# Mutations in a nanobody designed against ribosomal protein bS6

Target, small ribosomal subunit protein bS6 from Aquificota: MRYYELVFVLKPTLTEEEISSKVESVQSLITSNGGEIYNFEKWGRKELAYPIQNFNSGYYFIINFKTENYELPSKLEYNLRLDEDVIRFLAFKTKPPKKEEVKEETSAEKVEAAE

Starting nanobody, numbered sequentially along the chain: QVKLQESGGGLVQPGESLTLSCAVSVRLNSRIKLGWYRQAPGKQREMVASIVSGIPASYLDSVKGRFTVSRDNTKNTVKLQMNSLKPEDTAIYYCNANILARRGLYDYWGQGTQVTVSS

All structures and outcomes below were computed, and none was measured.

## Step 1: Leu105 to Phe and Tyr108 to Phe

Benchmarked against the parent, here the starting nanobody, the variant with Phe at both CDR3 positions ranked lower for predicted binding. Leu105 had nestled against target Val7, Arg88, Phe89 and Leu90, its backbone hydrogen-bonding to Tyr60 and Arg88, whereas Tyr108 only grazed target Tyr50. The variant could not be placed reliably. A rigid ring may have crowded the Leu105 site, but neither mutation was tested alone, and both were dropped.

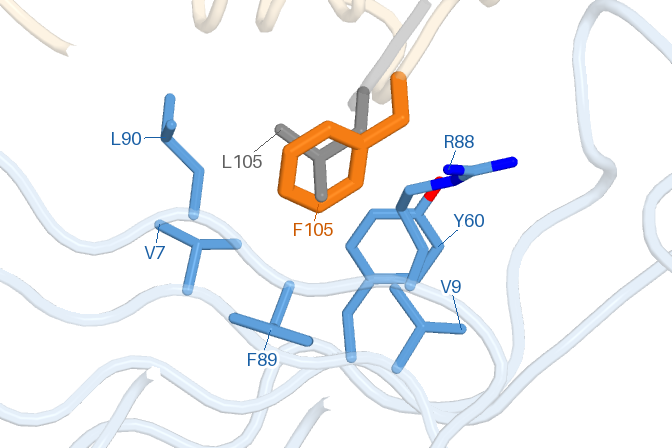
Leu105 to Phe (old side chain gray, new orange) with target Val7, Tyr60, Arg88, Phe89 and Leu90 (blue). Throughout, dashed lines are the polar contacts of just the one model drawn; the text counts only contacts that most of the models share.

## Step 2: Lys33 to Val and Val52 to Leu

With Val33 in CDR1 and Leu52 in CDR2, predicted recognition of the target was poorer. Lys33 had rested on target Leu90, near the similarly positive Arg81, and Val52 had brushed target Ala91 and Phe92. No dependable binding geometry emerged, so the cost could not be assigned to either mutation. The parent was kept.

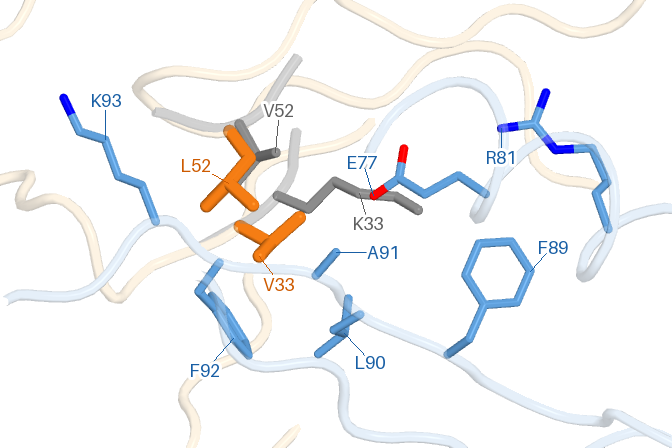
Lys33 to Val and Val52 to Leu, with target Arg81, Leu90, Ala91 and Phe92.

## Step 3: Ile55 to Leu

The Ile55 to Leu variant was predicted to bind less tightly than the parent. In CDR2, Ile55 had lain against the rings of target Tyr4 and Phe92. Leucine is equally large but branches farther from the backbone, so shape may have mattered, although the variant's placement was too uncertain to tell. Ile55 stayed.

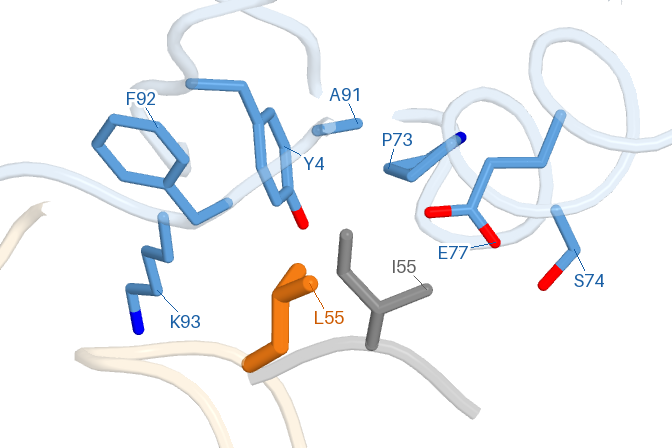
Ile55 to Leu, with target Tyr4, Pro73, Ala91 and Phe92.

## Step 4: Ser30 to Leu

The binder bearing Ser30 to Leu underperformed the parent in the predictions. This CDR1 serine had only skimmed target Phe92, and the variant gave no trustworthy complex. A bulky nonpolar group may have been ill suited to this edge of the interface, and it was discarded.

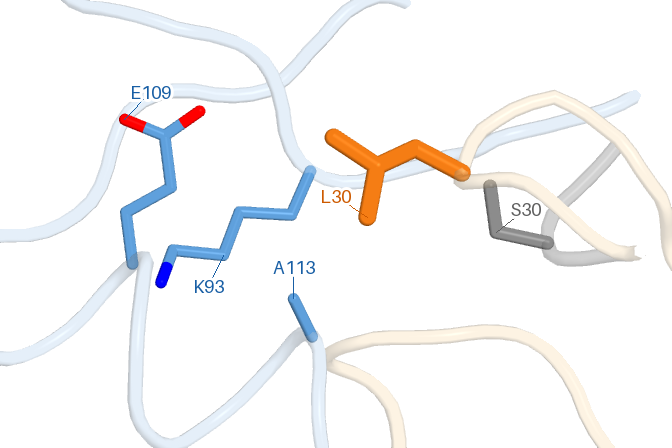
Ser30 to Leu, with target Lys93, Glu109 and Ala113.

## Step 5: Gly54 to Glu

Relative to the parent, the Gly54 to Glu variant ranked lower for predicted binding. Gly54, in CDR2, had made glancing contact with target Arg2, Tyr4 and Lys93. Despite those positive neighbours, the acidic variant found no well-defined position. The loop may have needed glycine's small size or backbone freedom, and Gly54 was retained.

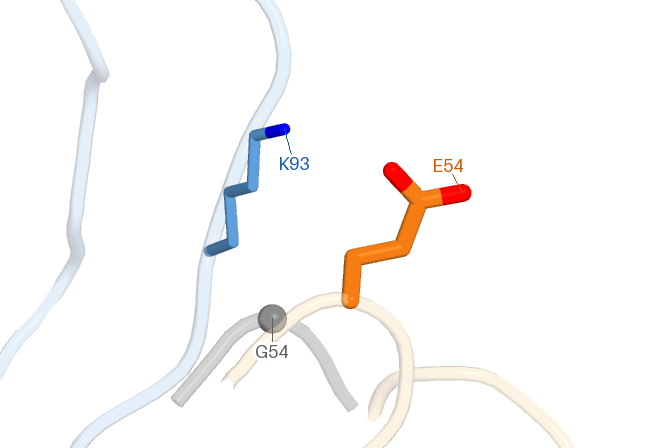
Gly54 to Glu, with target Lys93.

## Step 6: Lys33 to Tyr

In the Lys33 to Tyr variant, modelled recognition of the target was poorer. The mutation removed the positive charge near target Arg81 and offered a ring to Leu90, yet the complex could not be modelled with confidence. Neutralizing the position was evidently not enough, at least with so large a residue. The parent was unchanged.

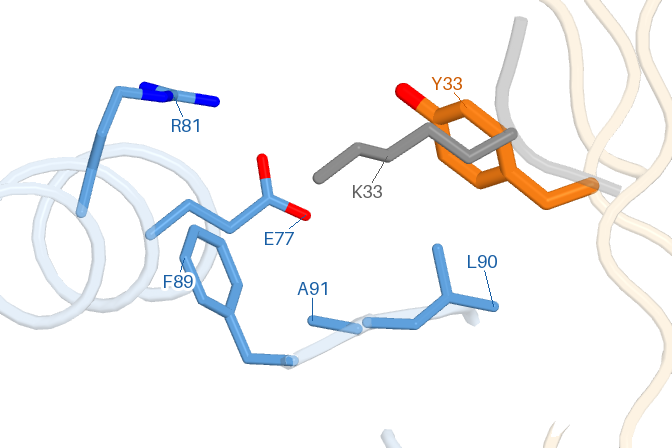
Lys33 to Tyr, with target Glu77, Arg81 and Leu90.

## Step 7: Asp107 to Asn

The Asp107 to Asn variant was expected to bind less tightly than the parent. Asp107, in CDR3, had leaned on target Arg88 and hydrogen-bonded through its backbone to Tyr50. No reliable arrangement was found for the variant. Because asparagine keeps nearly the same shape, the loss suggested that negative charge beside Arg88 mattered. Asp107 remained.

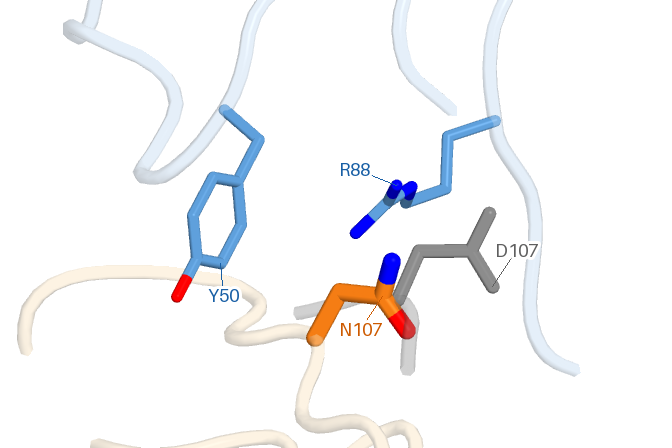
Asp107 to Asn, with target Tyr50 and Arg88.

## Step 8: Pro56 to Leu and Leu100 to Gln

The binder bearing Leu56 in CDR2 and Gln100 in CDR3 was predicted to underperform the parent. Pro56 had no persistent target contact, while Leu100 had covered target Val7 and Phe92. The variant's position was unresolved. A polar amide on that hydrophobic patch was a plausible cause, though losing proline could also have loosened CDR2. Neither mutation was kept.

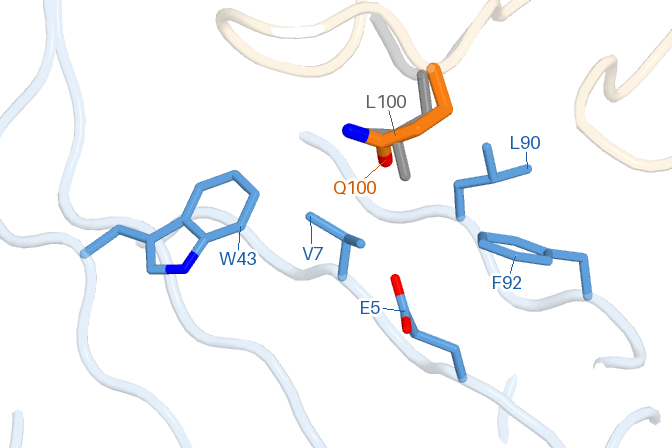
Leu100 to Gln, overlaid on the parent's pose, with target Val7, Trp43, Leu90 and Phe92.

## Step 9: Asp107 to Lys

Compared with the parent, the Asp107 to Lys variant ranked lower for predicted binding. It put a positive charge where aspartate had met target Arg88, and it could not be positioned reliably. Together with the asparagine result, this pointed to a preference for an acid, and the mutation was dropped.

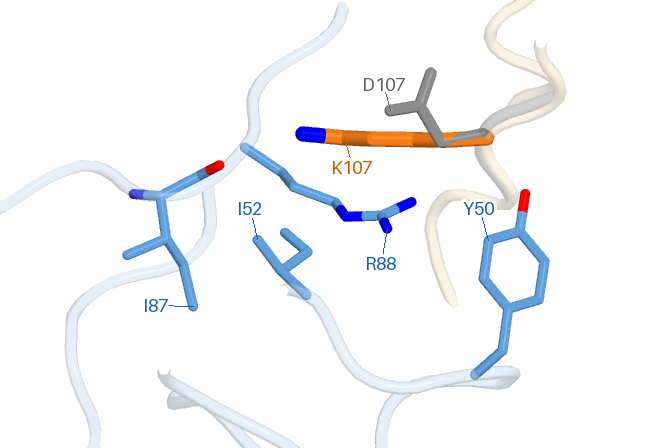
Asp107 to Lys, overlaid on the parent's pose, with target Tyr50 and Arg88.

## Step 10: Ile55 to Trp

With Ile55 changed to Trp, predicted recognition was poorer. The isoleucine's contacts with target Tyr4 and Phe92 gave way to an ill-defined complex. Since neither leucine nor a large ring had matched it, fit seemed to count for more than hydrophobicity alone. Ile55 was again retained.

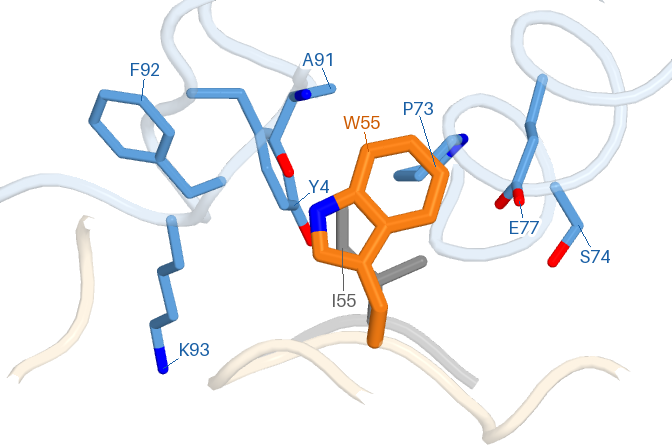
Ile55 to Trp, with target Tyr4, Pro73, Ala91 and Phe92.

## Step 11: Lys33 to Glu

The Lys33 to Glu variant was predicted to bind more tightly than the parent. Glu33 kept the contact with target Leu90 and ended the positive pairing with Arg81, although it now lay near the negative Glu77. Elsewhere, binder Asp107 gained a salt bridge to target Arg88. As the tyrosine and valine variants had not helped, an acid in Arg81's vicinity may have offered more than charge removal alone. This variant became the parent.

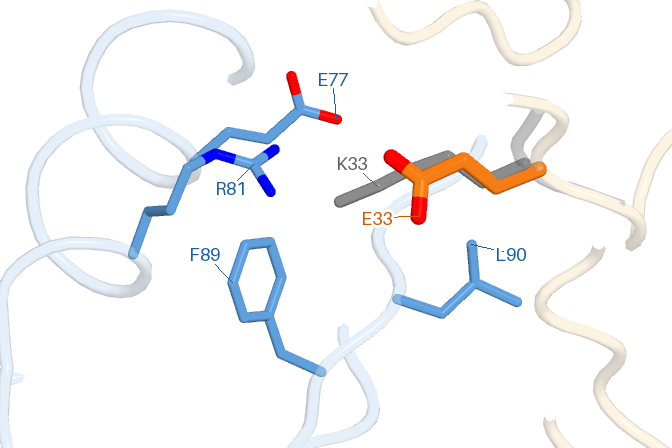
Lys33 to Glu, with target Glu77, Arg81, Phe89 and Leu90.

## Step 12: Ser30 to Asn and Asn98 to Leu

The binder bearing Asn30 and Leu98 outperformed the parent in the predictions. Where Ser30 had skimmed target Phe92, Asn30 hydrogen-bonded to the backbone of Lys93, which the leucine side chain tried earlier could not have done. In CDR3, position 98 exchanged a hydrogen bond to the target's Phe89 backbone for light contact with Arg88, Phe89 and Leu90. The two contributions were not separated, and both mutations were carried forward.

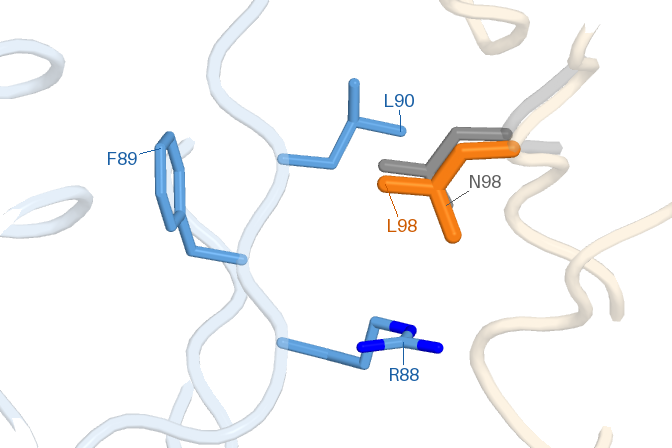
Asn98 to Leu, with target Arg88, Phe89 and Leu90.

## Step 13: Ser53 to Ile and Ile55 to Thr

Benchmarked against the new parent, the variant with Ile53 and Thr55 in CDR2 ranked far lower for predicted binding. Ser53 had shared a backbone-to-backbone hydrogen bond with target Lys93, but Ile53 held no lasting contact. Ile55, by then seated against target Tyr4, Pro73, Glu77 and Ala91, became a threonine that merely grazed Pro73, and the binder shifted. Losing both holds probably explained the large drop. The pair was discarded.

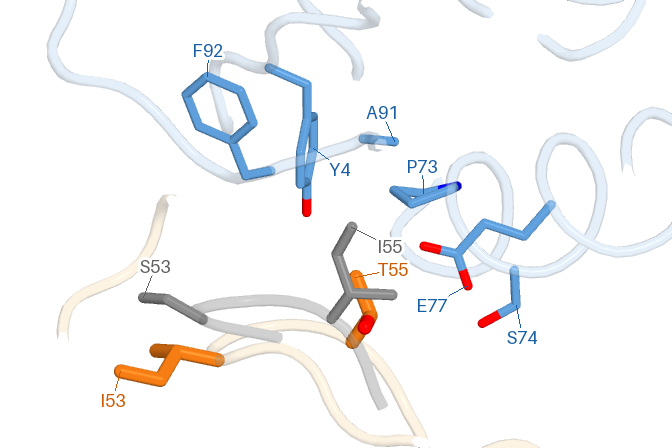
Ser53 to Ile and Ile55 to Thr, with target Tyr4, Pro73, Glu77 and Ala91.

## Step 14: Ile55 to Leu

When Ile55 to Leu was made in the current parent, modelled recognition was poorer. Leu55 still met target Tyr4, Pro73 and Glu77, but contacted Phe92 in place of Ala91. The result echoed step 3 and suggested that isoleucine better fitted this space between strands and helix. Ile55 stayed.

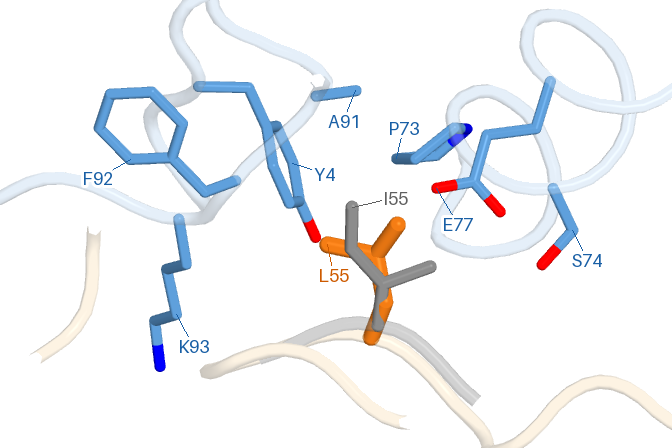
Ile55 to Leu, with target Tyr4, Pro73, Glu77, Ala91 and Phe92.

## Step 15: Gly104 to Leu

The Gly104 to Leu variant was expected to bind more tightly than the parent. This CDR3 glycine had scarcely reached target Tyr60, whereas leucine lay against both Tyr60 and Lys46. Binder Val52 also settled onto target Phe92, and binder Arg103 onto Trp43. The added side chain probably filled vacant space beside the tyrosine ring and the lysine's aliphatic stem. The variant became the parent.

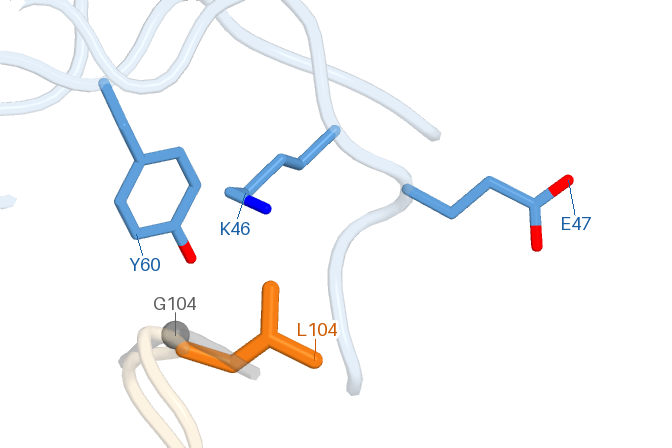
Gly104 to Leu, with target Lys46, Glu47 and Tyr60.

## Step 16: Asn29 to Ile and Tyr108 to Gln

The binder bearing Ile29 in CDR1 and Gln108 in CDR3 was predicted to underperform the parent. Position 29 made no consistent target contact before or after. Gln108 preserved the tyrosine's contact with target Tyr50 and added a hydrogen bond to it, but binder Asn30 lost its bond to the Lys93 backbone. Either a disturbed CDR1 or the missing aromatic ring could have been responsible, and neither mutation was kept.

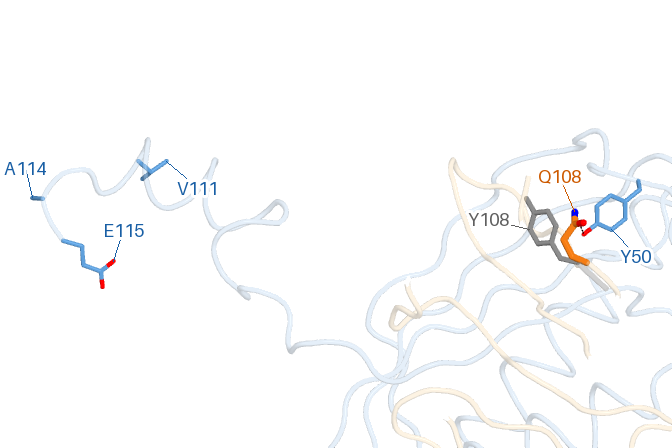
Tyr108 to Gln, with target Tyr50, Val111, Ala114 and Glu115.

## Step 17: Arg103 to Ser

Against the parent, the Arg103 to Ser variant ranked lower for predicted binding. Both residues at this CDR3 position touched target Trp43, so the contacts did not explain the difference. Arginine can cover more of an aromatic ring and form a cation–π interaction, which may have contributed. Arg103 was retained.

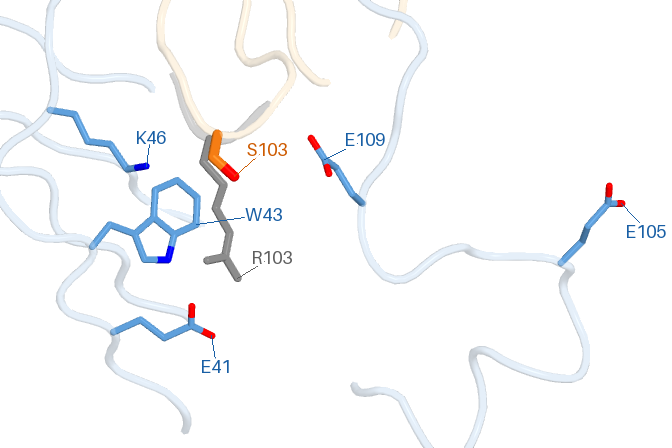
Arg103 to Ser, with target Glu41, Trp43 and Lys46.

## Step 18: Val52 to Thr

In the Val52 to Thr variant, predicted recognition was intact, at about the parent's level. The similarly shaped threonine traded valine's contact with target Phe92 for a hydrogen bond to the Ala91 backbone. Binder Leu100 also reached target Trp43, and binder Asp107 touched and hydrogen-bonded to Tyr50. Gains and losses apparently balanced, and the parent was kept.

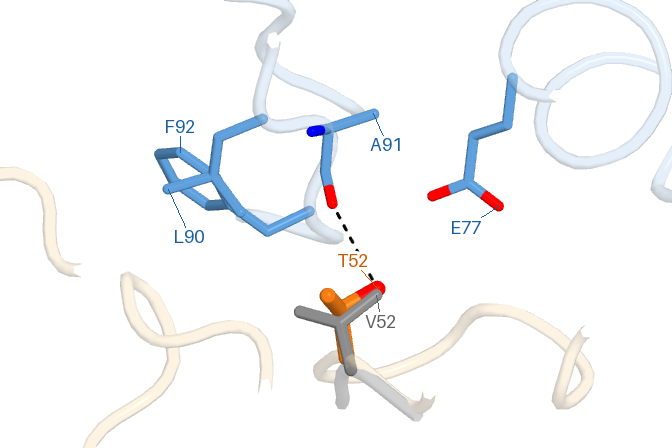
Val52 to Thr, with target Leu90, Ala91 and Phe92.

## Step 19: Leu104 to Pro and Leu105 to Ile

The variant with Pro104 and Ile105 was predicted to bind far less tightly than the parent. Leu104 had engaged target Lys46 and Tyr60, and Leu105 had lain against Val7, Arg88, Phe89 and Leu90, its backbone bonded to Tyr60. No credible complex remained. Proline and a β-branched neighbour both restrict the backbone and may have distorted CDR3, though their separate effects were unknown. Both were dropped.

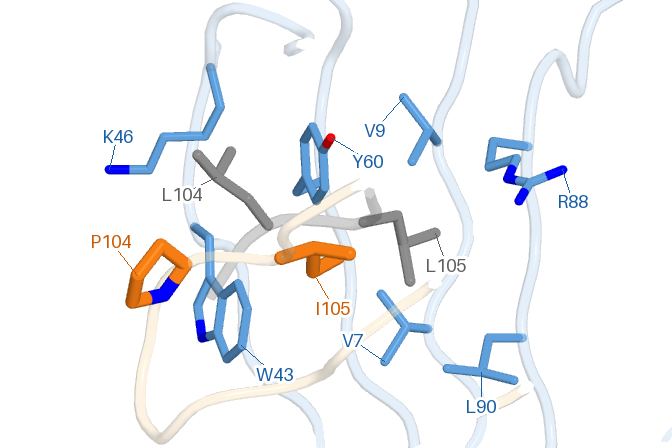
Leu104 to Pro and Leu105 to Ile, with target Val7, Lys46, Tyr60, Arg88 and Leu90.

## The design with Asn30, Glu33, Leu98 and Leu104

The best design came from step 15 and carried Ser30 to Asn, Lys33 to Glu, Asn98 to Leu and Gly104 to Leu. It ranked far above the starting nanobody for predicted binding, and its interface was modelled with confidence.

Final sequence: QVKLQESGGGLVQPGESLTLSCAVSVRLNNRIELGWYRQAPGKQREMVASIVSGIPASYLDSVKGRFTVSRDNTKNTVKLQMNSLKPEDTAIYYCNALILARRLLYDYWGQGTQVTVSS

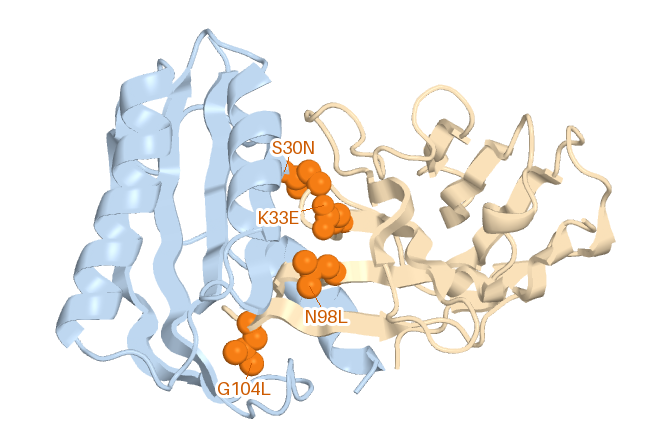
The whole final complex, with the target pale blue, the binder pale orange and side chains that differ from the start as orange spheres.

## What the predictions favored against bS6

The predictions favored aliphatic side chains across the target's strands: binder Leu105 against Val7 and Arg88 through Leu90, Leu100 against Val7 and Phe92, and Leu104 against Lys46 and Tyr60. Ile55, beside target Tyr4, Pro73 and Ala91, was preferred to every replacement tried, while position 52 accepted either valine or threonine.

Around this core, they favored an acid at binder position 107 to pair with target Arg88, glutamate at 33 despite the nearby target Glu77, and arginine at 103 over target Trp43. Asn30, bonded to the target's Lys93 backbone, and Leu98, against Arg88, were supported only as a pair. Binder Arg31 on Phe92, framework Met47 on Arg81, Ser58 bonded to Glu77 and Tyr106 on Ala49 also contributed contacts but were never varied.

The changes to avoid, by these predictions, were a neutral amide or positive charge at 107, leucine at 30, tyrosine at 33, glutamate at 54, serine at 103 and the substitutions tried at 55. Variants that replaced Ser53, Leu100, Leu105 or Tyr108 were also disfavored, although each carried a second mutation.